Reading an antibody interface with putative oocyte-secreted protein 1 homolog

The target is putative oocyte-secreted protein 1 homolog: MKTILGFKGLFYLHSLIWTCAGDWSAIQVHCTQFWFFARIKPTIFYNLYVNPDEVFLGDGCHVTHVLPNVYYEFFYHPHDCGIVTQPLQEVLLLKTKIRYISRDSTVRSEMPLSCVVHKQKCQ

The starting binder is an antibody Fv: VH: QVQLQQSGPRLVRPSQTLSLTCAISGDSVSSKTAPWSWIRQSPSRGLEWLGRTYLGQKWYNDYAVSVKSRITVNPDTSRNQFTLQLNSVTPEDTALYYCARLYRGSIIFAFDYWGQGTLVTVSS VL: QSALTQPASVSGSPGQSITISCTGTSSNIGRVDTVSWYQQHPDKAPKVLLYDVSKRPSGVSSRFSGSKSGNTASLTISGLQAEDQADYHCSSESIEEPNVFGGGTKLTVL

Modelled complex:
């Protein structure tokens, strides 16, 4: 309980701080050691409706695909976009962010992203 | 509509290099995140994924562990095609070789377009 | 040695349902939902039947369905027809390679 509560409490605090900037239900993140994928709705940032030219993955990677249901997709190699690869004992942690950069104003927003890739173990 | 047309020699001697080409129409080899793959088929091994090339921020390659030391897959953007080179072939490399495109726009890995197949025989 | 294990053959009578299994490990099927199935008639290239475990491309009959439990994916063909006689291949992503295949299953319609 206490270890789980501490760990879950940290996640909840991090998520709560994070949701002040964006809507978790508007994002899907998936990855393997061979690709990183994110799919977002234009409403990912509260009080904003973003255009595909105004959102970026990491250090400036553009939307790769716009779906008919008004979803924007990012599909990149894990070494693209300034995505940080942090090897851990049993997993590979990929860390990045979705960035909003308004074309017509100085408005900017970010949503941090992470994705866990489980490594194969010989045991 | 997307079409993949294969070409290359059908008979290769042991220890030589197997080279095949896949020409693309209806799509571009430079389509971002659309991996272009080589797959072979033999009675003893079934379908076997060999390797791929694709354009992210730069060109990437991935190769199957079983052939990683001998394989090269390269794009040719000026001719809208991609190639397979497999070095130091043995009779175990005798197979029906396919090129294929991955279905894109999501995290789906399904090969939706295939070349016609090239039966390559490795023998003296 | 295929990375994914399929039965070498299965058979069924017209109108019956059959299931083809595809067993991998926690480094492929047990870890991902990027599992796909292909139908291959003699002398033809494989044709995609299912992707993402259970989704059908346009033009594929609803008689083909898929599921996954643990390290095993399954293709079910209901209302078996003579034209279903073909080879069937499963595929998955894995930790070591972006794509691995099963050994294939020959379906005979009796």
């Amino acid at each position: 309980m206490k270890t789980i509560l501490g760990f879950k409490g940290l996640f909840y605090l991090h998520s709560l701080i994070w949701t002040c900037a964006g809507d978790w239900s508007a994002i899907q993140v998936h990855c393997t050691q061979f690709w990183f994928f994110a799919r977002i709705k234009p409403t990912i940032f509260y009080n904003l409706y973003v255009n595909p030219d105004e959102v970026f993955l990491g250090d400036g990677c553009h939307v790769t695909h716009v779906l008919p249901n008004v979803y924007y997709e990012f599909f990149y190699h894990p070494h693209d976009c300034g995505i940080v690869t942090q090897p851990l004992q049993e997993v590979l942690l990929l860390k990045t962010k979705i960035r909003y950069i308004s074309r017509d104003s100085t408005v900017r927003s970010e949503m941090p992203l992470s994705c866990v890739v489980h490594k194969q173990k010989c045991q | 509509q997307v079409q993949l047309q294969q070409s290359g020699p059908r008979l290769v001697r042991p220890s030589q290099t197997l080279s095949l080409t896949c020409a693309i129409s209806g799509d571009s080899v430079s389509s971002k995140t659309a991996p272009w793959s080589w797959i072979r088929q033999s009675p003893s091994r079934g379908l076997e994924w060999l390797g791929r090339t694709y354009l992210g921020q730069k060109w990437y390659n991935d190769y199957a562990v079983s052939v990683k030391s001998r394989i090269t897959v390269n794009p040719d953007t000026s001719r809208n095609q991609f190639t397979l080179q497999l070095n130091s072939v043995t009779p175990e490399d005798t197979a029906l070789y396919y090129c294929a495109r991955l279905y894109r726009g999501s995290i789906i890995f399904a090969f939706d377009y295939w070349g016609q197949g090239t039966l390559v025989t490795v023998s003296s | 040695q295929s990375a994914l294990t399929q039965p070498a053959s299965v058979s069924g009578s017209p109108g019956q349902s059959i299931t083809i299994s595809c067993t991998g490990t926690s480094s492929n099927i047990g870890r991902v939902d990027t599992v796909s199935w292909y139908q291959q008639h003699p002398d033809k290239a494989p044709k995609v039947l299912l992707y993402d475990v259970s989704k059908r491309p346009s033009g594929v009959s609803s008689r083909f369905s898929g599921s996954k439990s643990g390290n095993t994916a399954s293709l079910t063909i209901s209302g078996l027809q003579a034209e279903d006689q073909a080879d069937y291949h499963c595929s998955s992503e894995s930790i070591e390679e972006p794509n691995v295949f099963g050994g294939g299953t020959k379906l005979t319609v009796l």

The site lies on target strands carrying the aromatic residues Trp35, Phe37 and Phe75, along with the charged Arg39 and Glu73. Target loops add His77 and Asp80. Residues are numbered sequentially along each chain, without an antibody numbering scheme. All structures and binding changes here are computed, not measured.

In the first step, heavy-chain Tyr54 rests against target His77. What does Tyr54Pro do to binding? The prediction is greatly impaired binding, so the starting design stays. The variant cannot be placed reliably on the target. Proline removes an aromatic ring and restricts the backbone, and either could unsettle this loop.

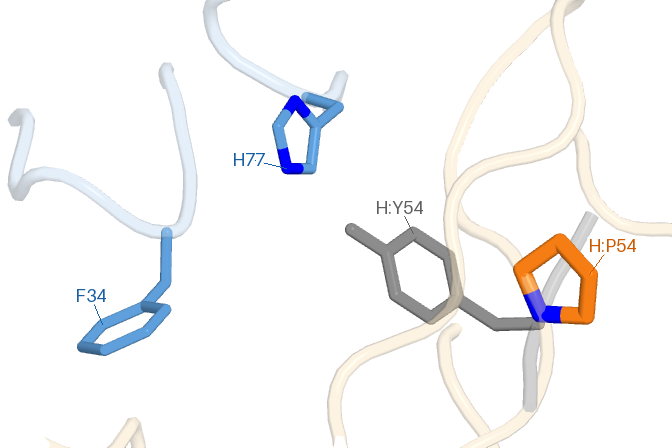
Heavy-chain Tyr54Pro is shown near target Phe34 and His77, with the old side chain gray, the new one orange and target residues blue. Each close-up shows one of several predicted models, with close polar atoms joined by dashes; a bond that most other predictions lack is treated as absent in the text.

Heavy-chain Pro35 has no lasting target contact, while heavy-chain Ile107 lies against target His30, Trp35 and Phe37. How does Pro35Leu + Ile107Phe compare with the start? Predicted binding is likely improved, and both edits carry forward. Phe107 meets the same target residues, and Leu35 makes no steady contact. Heavy-chain Thr33 gains target His65, while heavy-chain Ser106 loses its hydrogen bond to target Arg39. A ring may suit this aromatic patch better, though replacing the proline could also help.

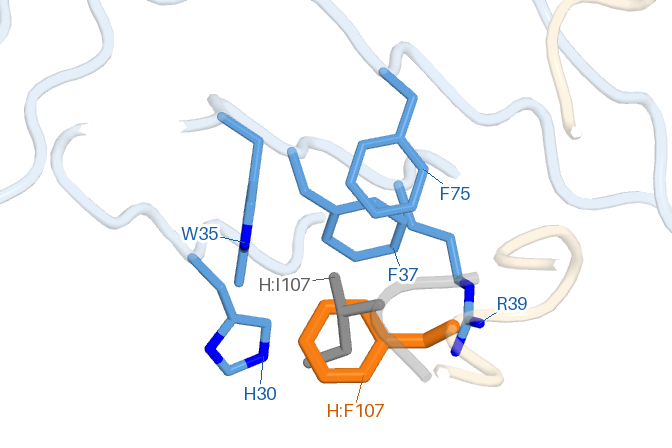
Heavy-chain Ile107Phe is shown with target His30, Trp35, Phe37, Arg39 and Phe75.

Heavy-chain Gly56 only grazes target Tyr76 and Asp80. Is Gly56Gln affinity-enhancing, affinity-reducing or neutral? It is predicted to be affinity-reducing and is dropped. Glutamine makes only glancing contacts. Despite some new packing elsewhere, heavy-chain Lys32 and Thr33 lose target Thr64 and His65, suggesting that a side chain here shifts the fit.

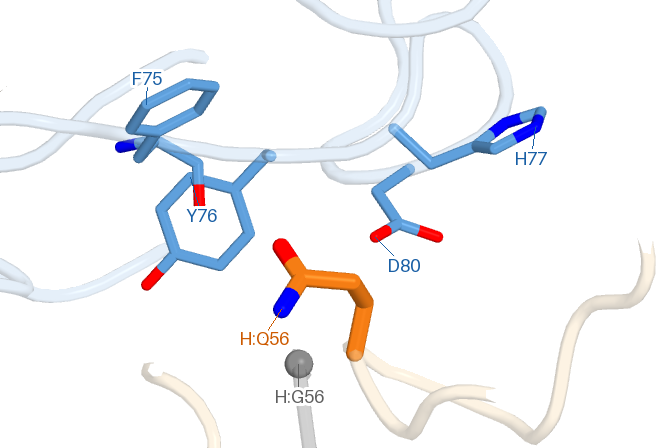
Heavy-chain Gly56Gln is shown with target Phe75, Tyr76, His77 and Asp80.

The next step changes that glycine along with light-chain Arg31, which hydrogen-bonds to the backbone of target His118. What follows from heavy-chain Gly56Tyr + light-chain Arg31Ser? Modelled binding is impaired, and neither edit is kept. The tyrosine lies against target Tyr76 and His77, while the serine only brushes His118. Heavy-chain Lys32 and Thr33 again lose their contacts, hinting that the glycine matters to the fit of the neighboring loop.

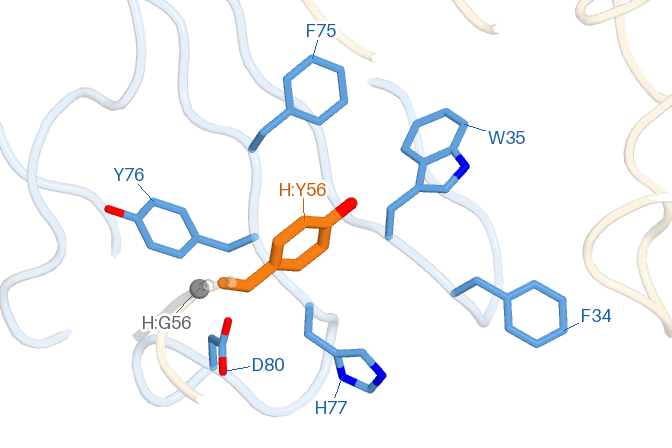
Heavy-chain Gly56Tyr is shown among target residues including Tyr76, His77 and Asp80.

Heavy-chain Phe109 presses on target Trp35 and Phe75. How does Phe109Tyr fare against the best design so far? Computed binding is likely impaired, so phenylalanine stays. Tyrosine keeps only a faint contact with Trp35. Its added hydroxyl probably fits poorly in this nonpolar spot, where burial without a hydrogen-bond partner would be costly.

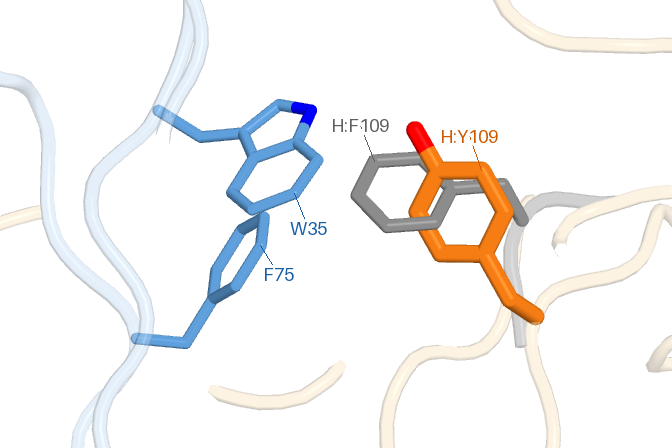
Heavy-chain Phe109Tyr is shown with target Trp35 and Phe75.

Heavy-chain Tyr60 touches target His77 and hydrogen-bonds to Asp80, and the backbone of heavy-chain Ser106 bonds to target Glu73. How would you classify Tyr60Arg + Ser106Asp? The pair is predicted to be affinity-enhancing and is kept. Arg60 retains His77 and forms a salt bridge with Asp80. Asp106 keeps the backbone bond, adds hydrogen bonds to target Arg39 and His65, and touches target Leu67. Better charge matching may outweigh both the closeness of Asp106 to negative Glu73 and a lost contact between heavy-chain Phe109 and target Trp35. Neither edit can be credited alone.

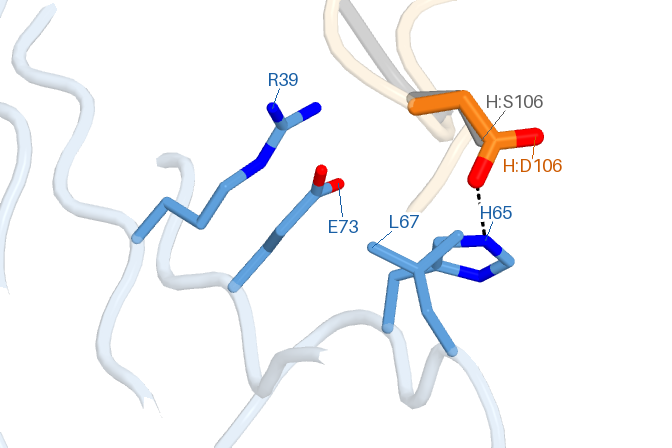
Heavy-chain Ser106Asp is shown with target Arg39, His65, Leu67 and Glu73.

Heavy-chain Lys32 leans on target Thr64, and light-chain Arg31 on target His118. What happens with heavy-chain Lys32Asn + light-chain Arg31Leu? Impaired binding is predicted, and the pair is set aside. Asparagine still reaches Thr64, but leucine has no stable contact. That loss or the removal of positive charges could be responsible.

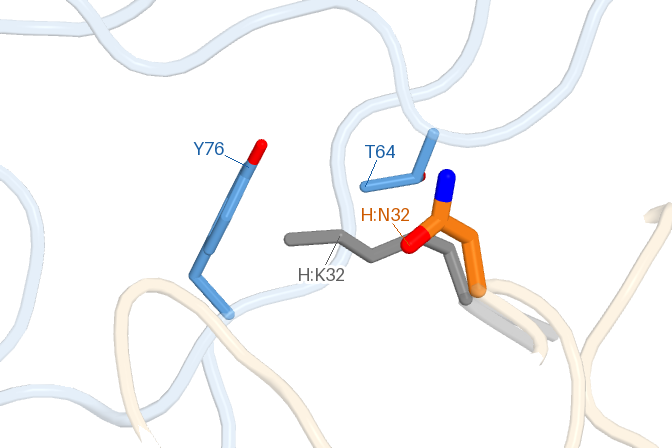
Heavy-chain Lys32Asn is shown with target Thr64 and Tyr76.

Heavy-chain Leu35 now touches target Phe75, and heavy-chain Arg104 touches target Trp35 and Phe75. Where does Leu35Phe + Arg104Leu stand relative to the best design so far? Binding is expected to be greatly impaired, so neither edit stays. No dependable arrangement of the complex emerges. Crowding around Phe75 is possible, but there are no contacts to confirm it.

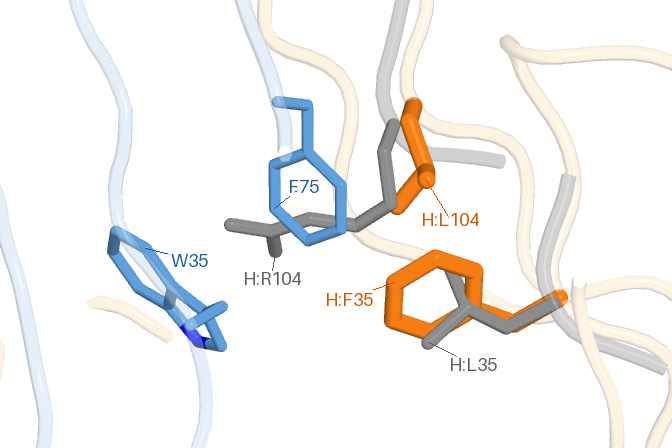
Heavy-chain Leu35Phe + Arg104Leu is laid onto the earlier design's pose beside target Trp35 and Phe75.

With heavy-chain Arg104 still against those target rings, which way does Arg104Val alone move affinity? It is computed to be affinity-enhancing and joins the best design so far. Valine keeps Phe75, and heavy-chain Phe109 settles onto target Trp35 and Phe75. Heavy-chain Asp106 loses its bond to target His65 but gains a salt bridge with target Arg39. The compact side chain seems to leave its neighbors room to fit.

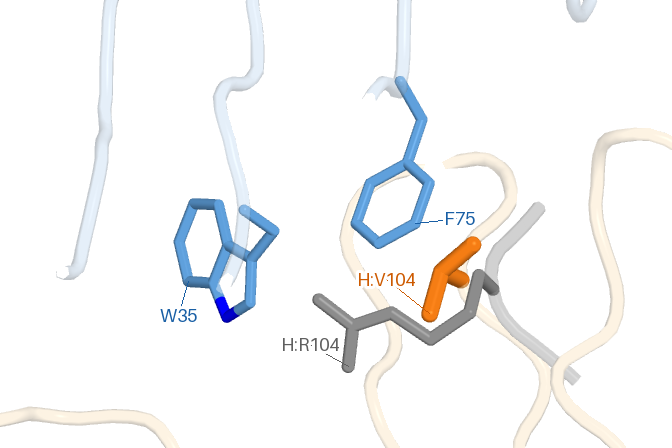
Heavy-chain Arg104Val is shown with target Trp35 and Phe75.

Heavy-chain Thr33 meets target His65, and heavy-chain Val104 meets target Phe75. What is the effect of Thr33Asn + Val104Ile? Predicted binding is impaired, and both edits are dropped. Those contacts survive, and asparagine even adds a hydrogen bond to His65. However, light-chain Arg31 loses its bond to target His118, and light-chain Ile95 leaves target Gln120. The larger side chains may shift the binder enough to affect its other chain.

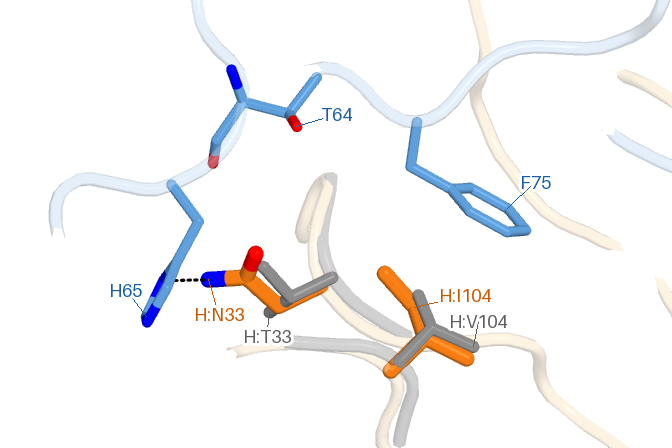
Heavy-chain Thr33Asn + Val104Ile is shown with target Thr64, His65 and Phe75.

Light-chain Arg31 both touches and hydrogen-bonds to target His118. How does Arg31Gly compare? Modelled binding is likely comparable to the best design so far, which stays in place. Glycine makes no lasting contact, so the His118 interaction apparently contributes little. This suggests, without proving, that the heavy-chain edits mattered more in the earlier pairs involving Arg31.

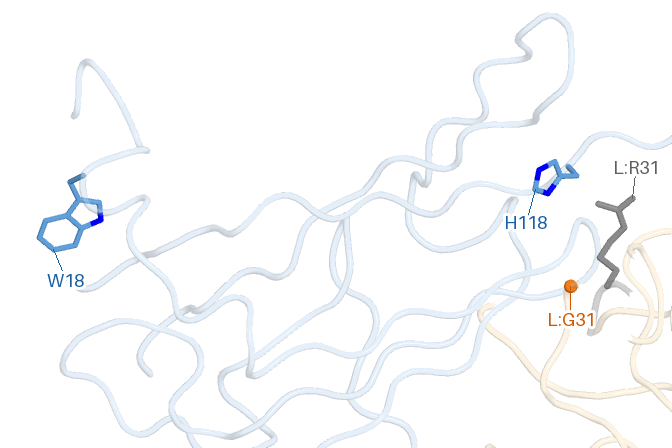
Light-chain Arg31Gly is shown with target Trp18 and His118.

Heavy-chain Tyr54 now sits against target Phe75, and heavy-chain Phe109 against target Trp35 and Phe75. What does Tyr54Phe + Phe109Pro do? The prediction is severely impaired binding, and the pair is discarded. Phe54 touches target His77 instead, while Pro109 loses hold of the target. The salt bridge to target Arg39 also disappears, as do some light-chain contacts. Losing the central ring is a plausible cause, although this step does not isolate it.

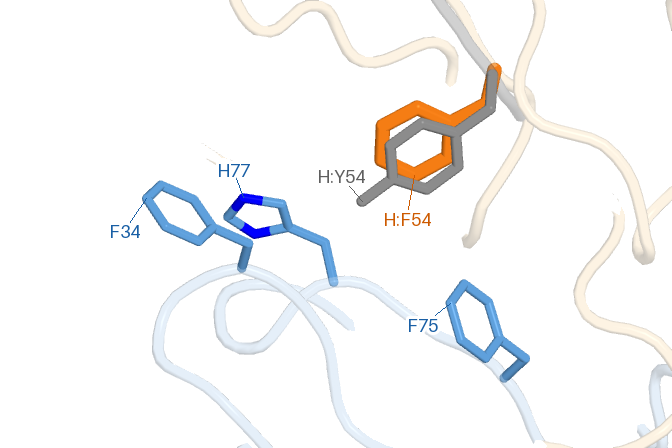
Heavy-chain Tyr54Phe is shown with target Phe34, Phe75 and His77.

Heavy-chain Tyr103 only skims target His65, while heavy-chain Val104 contacts target Phe75. Does Tyr103Gly + Val104Leu raise affinity, lower it or leave it alone? It is predicted to be strongly affinity-reducing and is not kept. The variant has no trustworthy placement, so contacts cannot explain the result. The tyrosine may support the loop's shape, or leucine may fit badly, since both pairs containing Leu104 fare poorly.

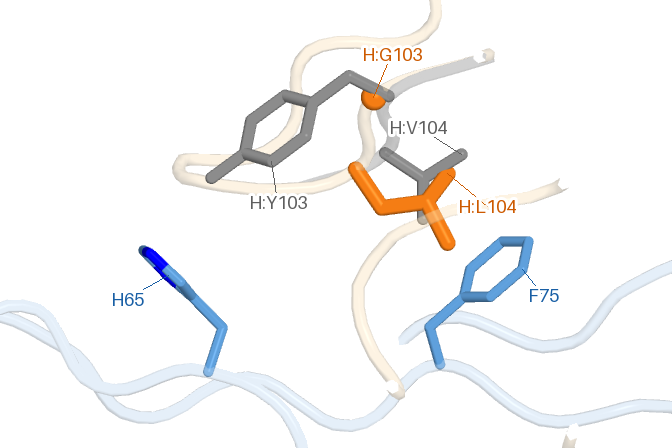
Heavy-chain Tyr103Gly + Val104Leu is shown with target His65 and Phe75.

Light-chain Arg31 bonds to target His118, and light-chain Glu96 rests on target Gln120. What comes of Arg31Trp + Glu96His? Computed binding is essentially unchanged, and the edits are not adopted. Tryptophan touches target Thr32, and histidine hydrogen-bonds to Gln120. This part of the interface appears to accept quite different side chains.

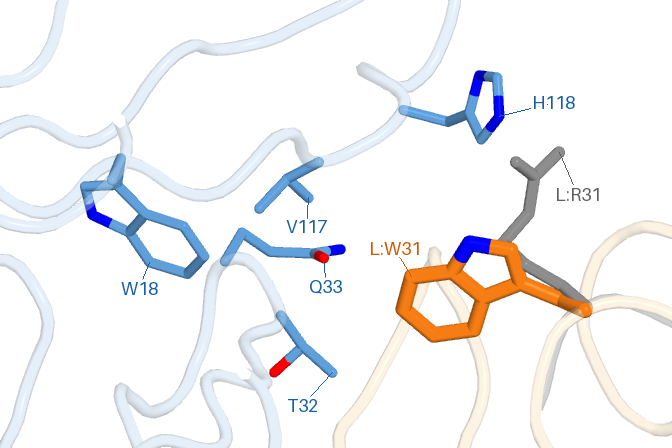
Light-chain Arg31Trp is shown among target residues including Thr32, Gln33 and His118.

Heavy-chain Gly105 lightly brushes target His65 and Glu73, while light-chain Glu93 touches and hydrogen-bonds to target Trp35. How does heavy-chain Gly105Arg + light-chain Glu93Ile compare with the best design so far? Binding is expected to be much impaired, so both edits are left behind. Arginine bonds to His65, and isoleucine touches Trp35 without the hydrogen bond. Heavy-chain Phe107 trades target His30 and Trp35 for Gln28 and Arg39. The rearranged aromatic packing, the missing bond or both may account for the drop.

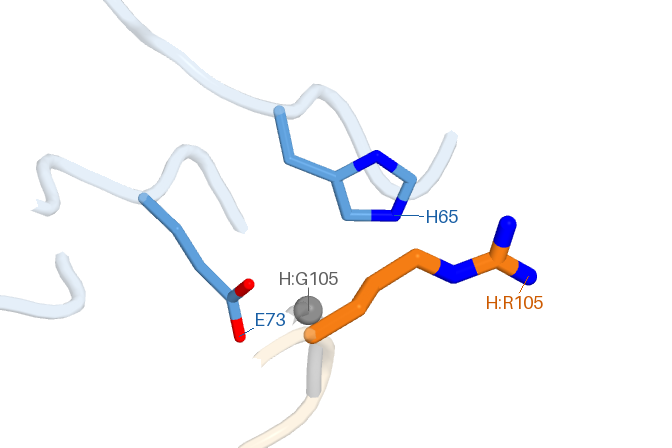
Heavy-chain Gly105Arg is shown with target His65 and Glu73.

Heavy-chain Arg60 touches target His77 and pairs with Asp80, and light-chain Glu93 bonds to target Trp35. How would you classify heavy-chain Arg60Tyr + light-chain Glu93Arg? It is predicted to be strongly affinity-reducing and is dropped. No reliable bound structure emerges. Earlier designs accommodate Tyr60, so suspicion falls on the light-chain charge reversal, though losing the salt bridge may contribute.

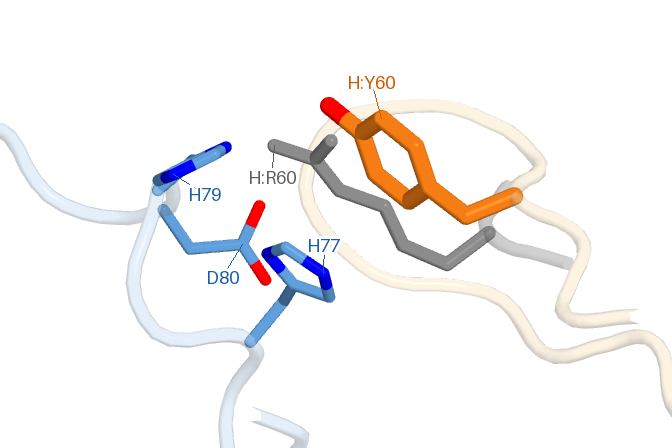
Heavy-chain Arg60Tyr is laid onto the earlier design's pose beside target His77, His79 and Asp80.

The best design overall carries heavy-chain Pro35Leu + Tyr60Arg + Arg104Val + Ser106Asp + Ile107Phe, and its predicted binding is far better than that of the start, with a confidently modelled interface. Its sequence is: VH: QVQLQQSGPRLVRPSQTLSLTCAISGDSVSSKTALWSWIRQSPSRGLEWLGRTYLGQKWRNDYAVSVKSRITVNPDTSRNQFTLQLNSVTPEDTALYYCARLYVGDFIFAFDYWGQGTLVTVSS VL: QSALTQPASVSGSPGQSITISCTGTSSNIGRVDTVSWYQQHPDKAPKVLLYDVSKRPSGVSSRFSGSKSGNTASLTISGLQAEDQADYHCSSESIEEPNVFGGGTKLTVL

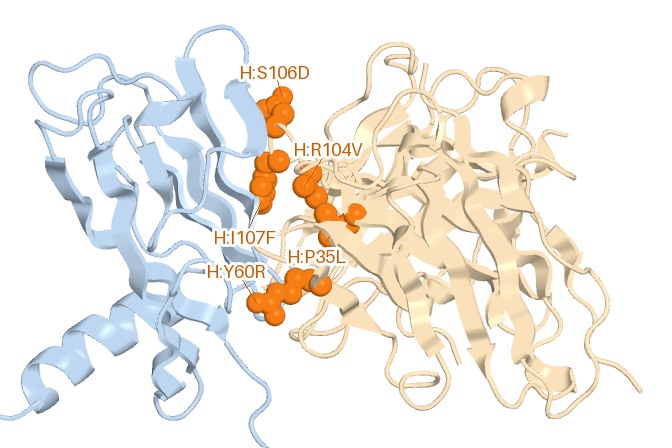
The whole final complex is shown with the target pale blue, the binder pale orange and the side chains that differ from the start as orange spheres.

Against this target, the predictions favor a nonpolar center over target Trp35, Phe37 and Phe75, with phenylalanine at heavy-chain 107 and 109, compact valine at heavy-chain 104 and leucine at heavy-chain 35. Around it they favor matched polar partners: heavy-chain Arg60 for target Asp80, heavy-chain Asp106 for target Arg39, and light-chain Glu93 for target Trp35. Among these, only Val104 and Phe109 are supported by single edits. Light-chain 31 and 96 appear more forgiving.

The predictions disfavor proline at heavy-chain 54, a bulky replacement for heavy-chain Gly56 and a hydroxyl on heavy-chain Phe109. Paired edits also counsel caution in replacing heavy-chain Tyr103, heavy-chain Gly105 or light-chain Glu93. Above all, they favor side chains that preserve the fit of the surrounding loops, since a new local contact often comes with losses elsewhere.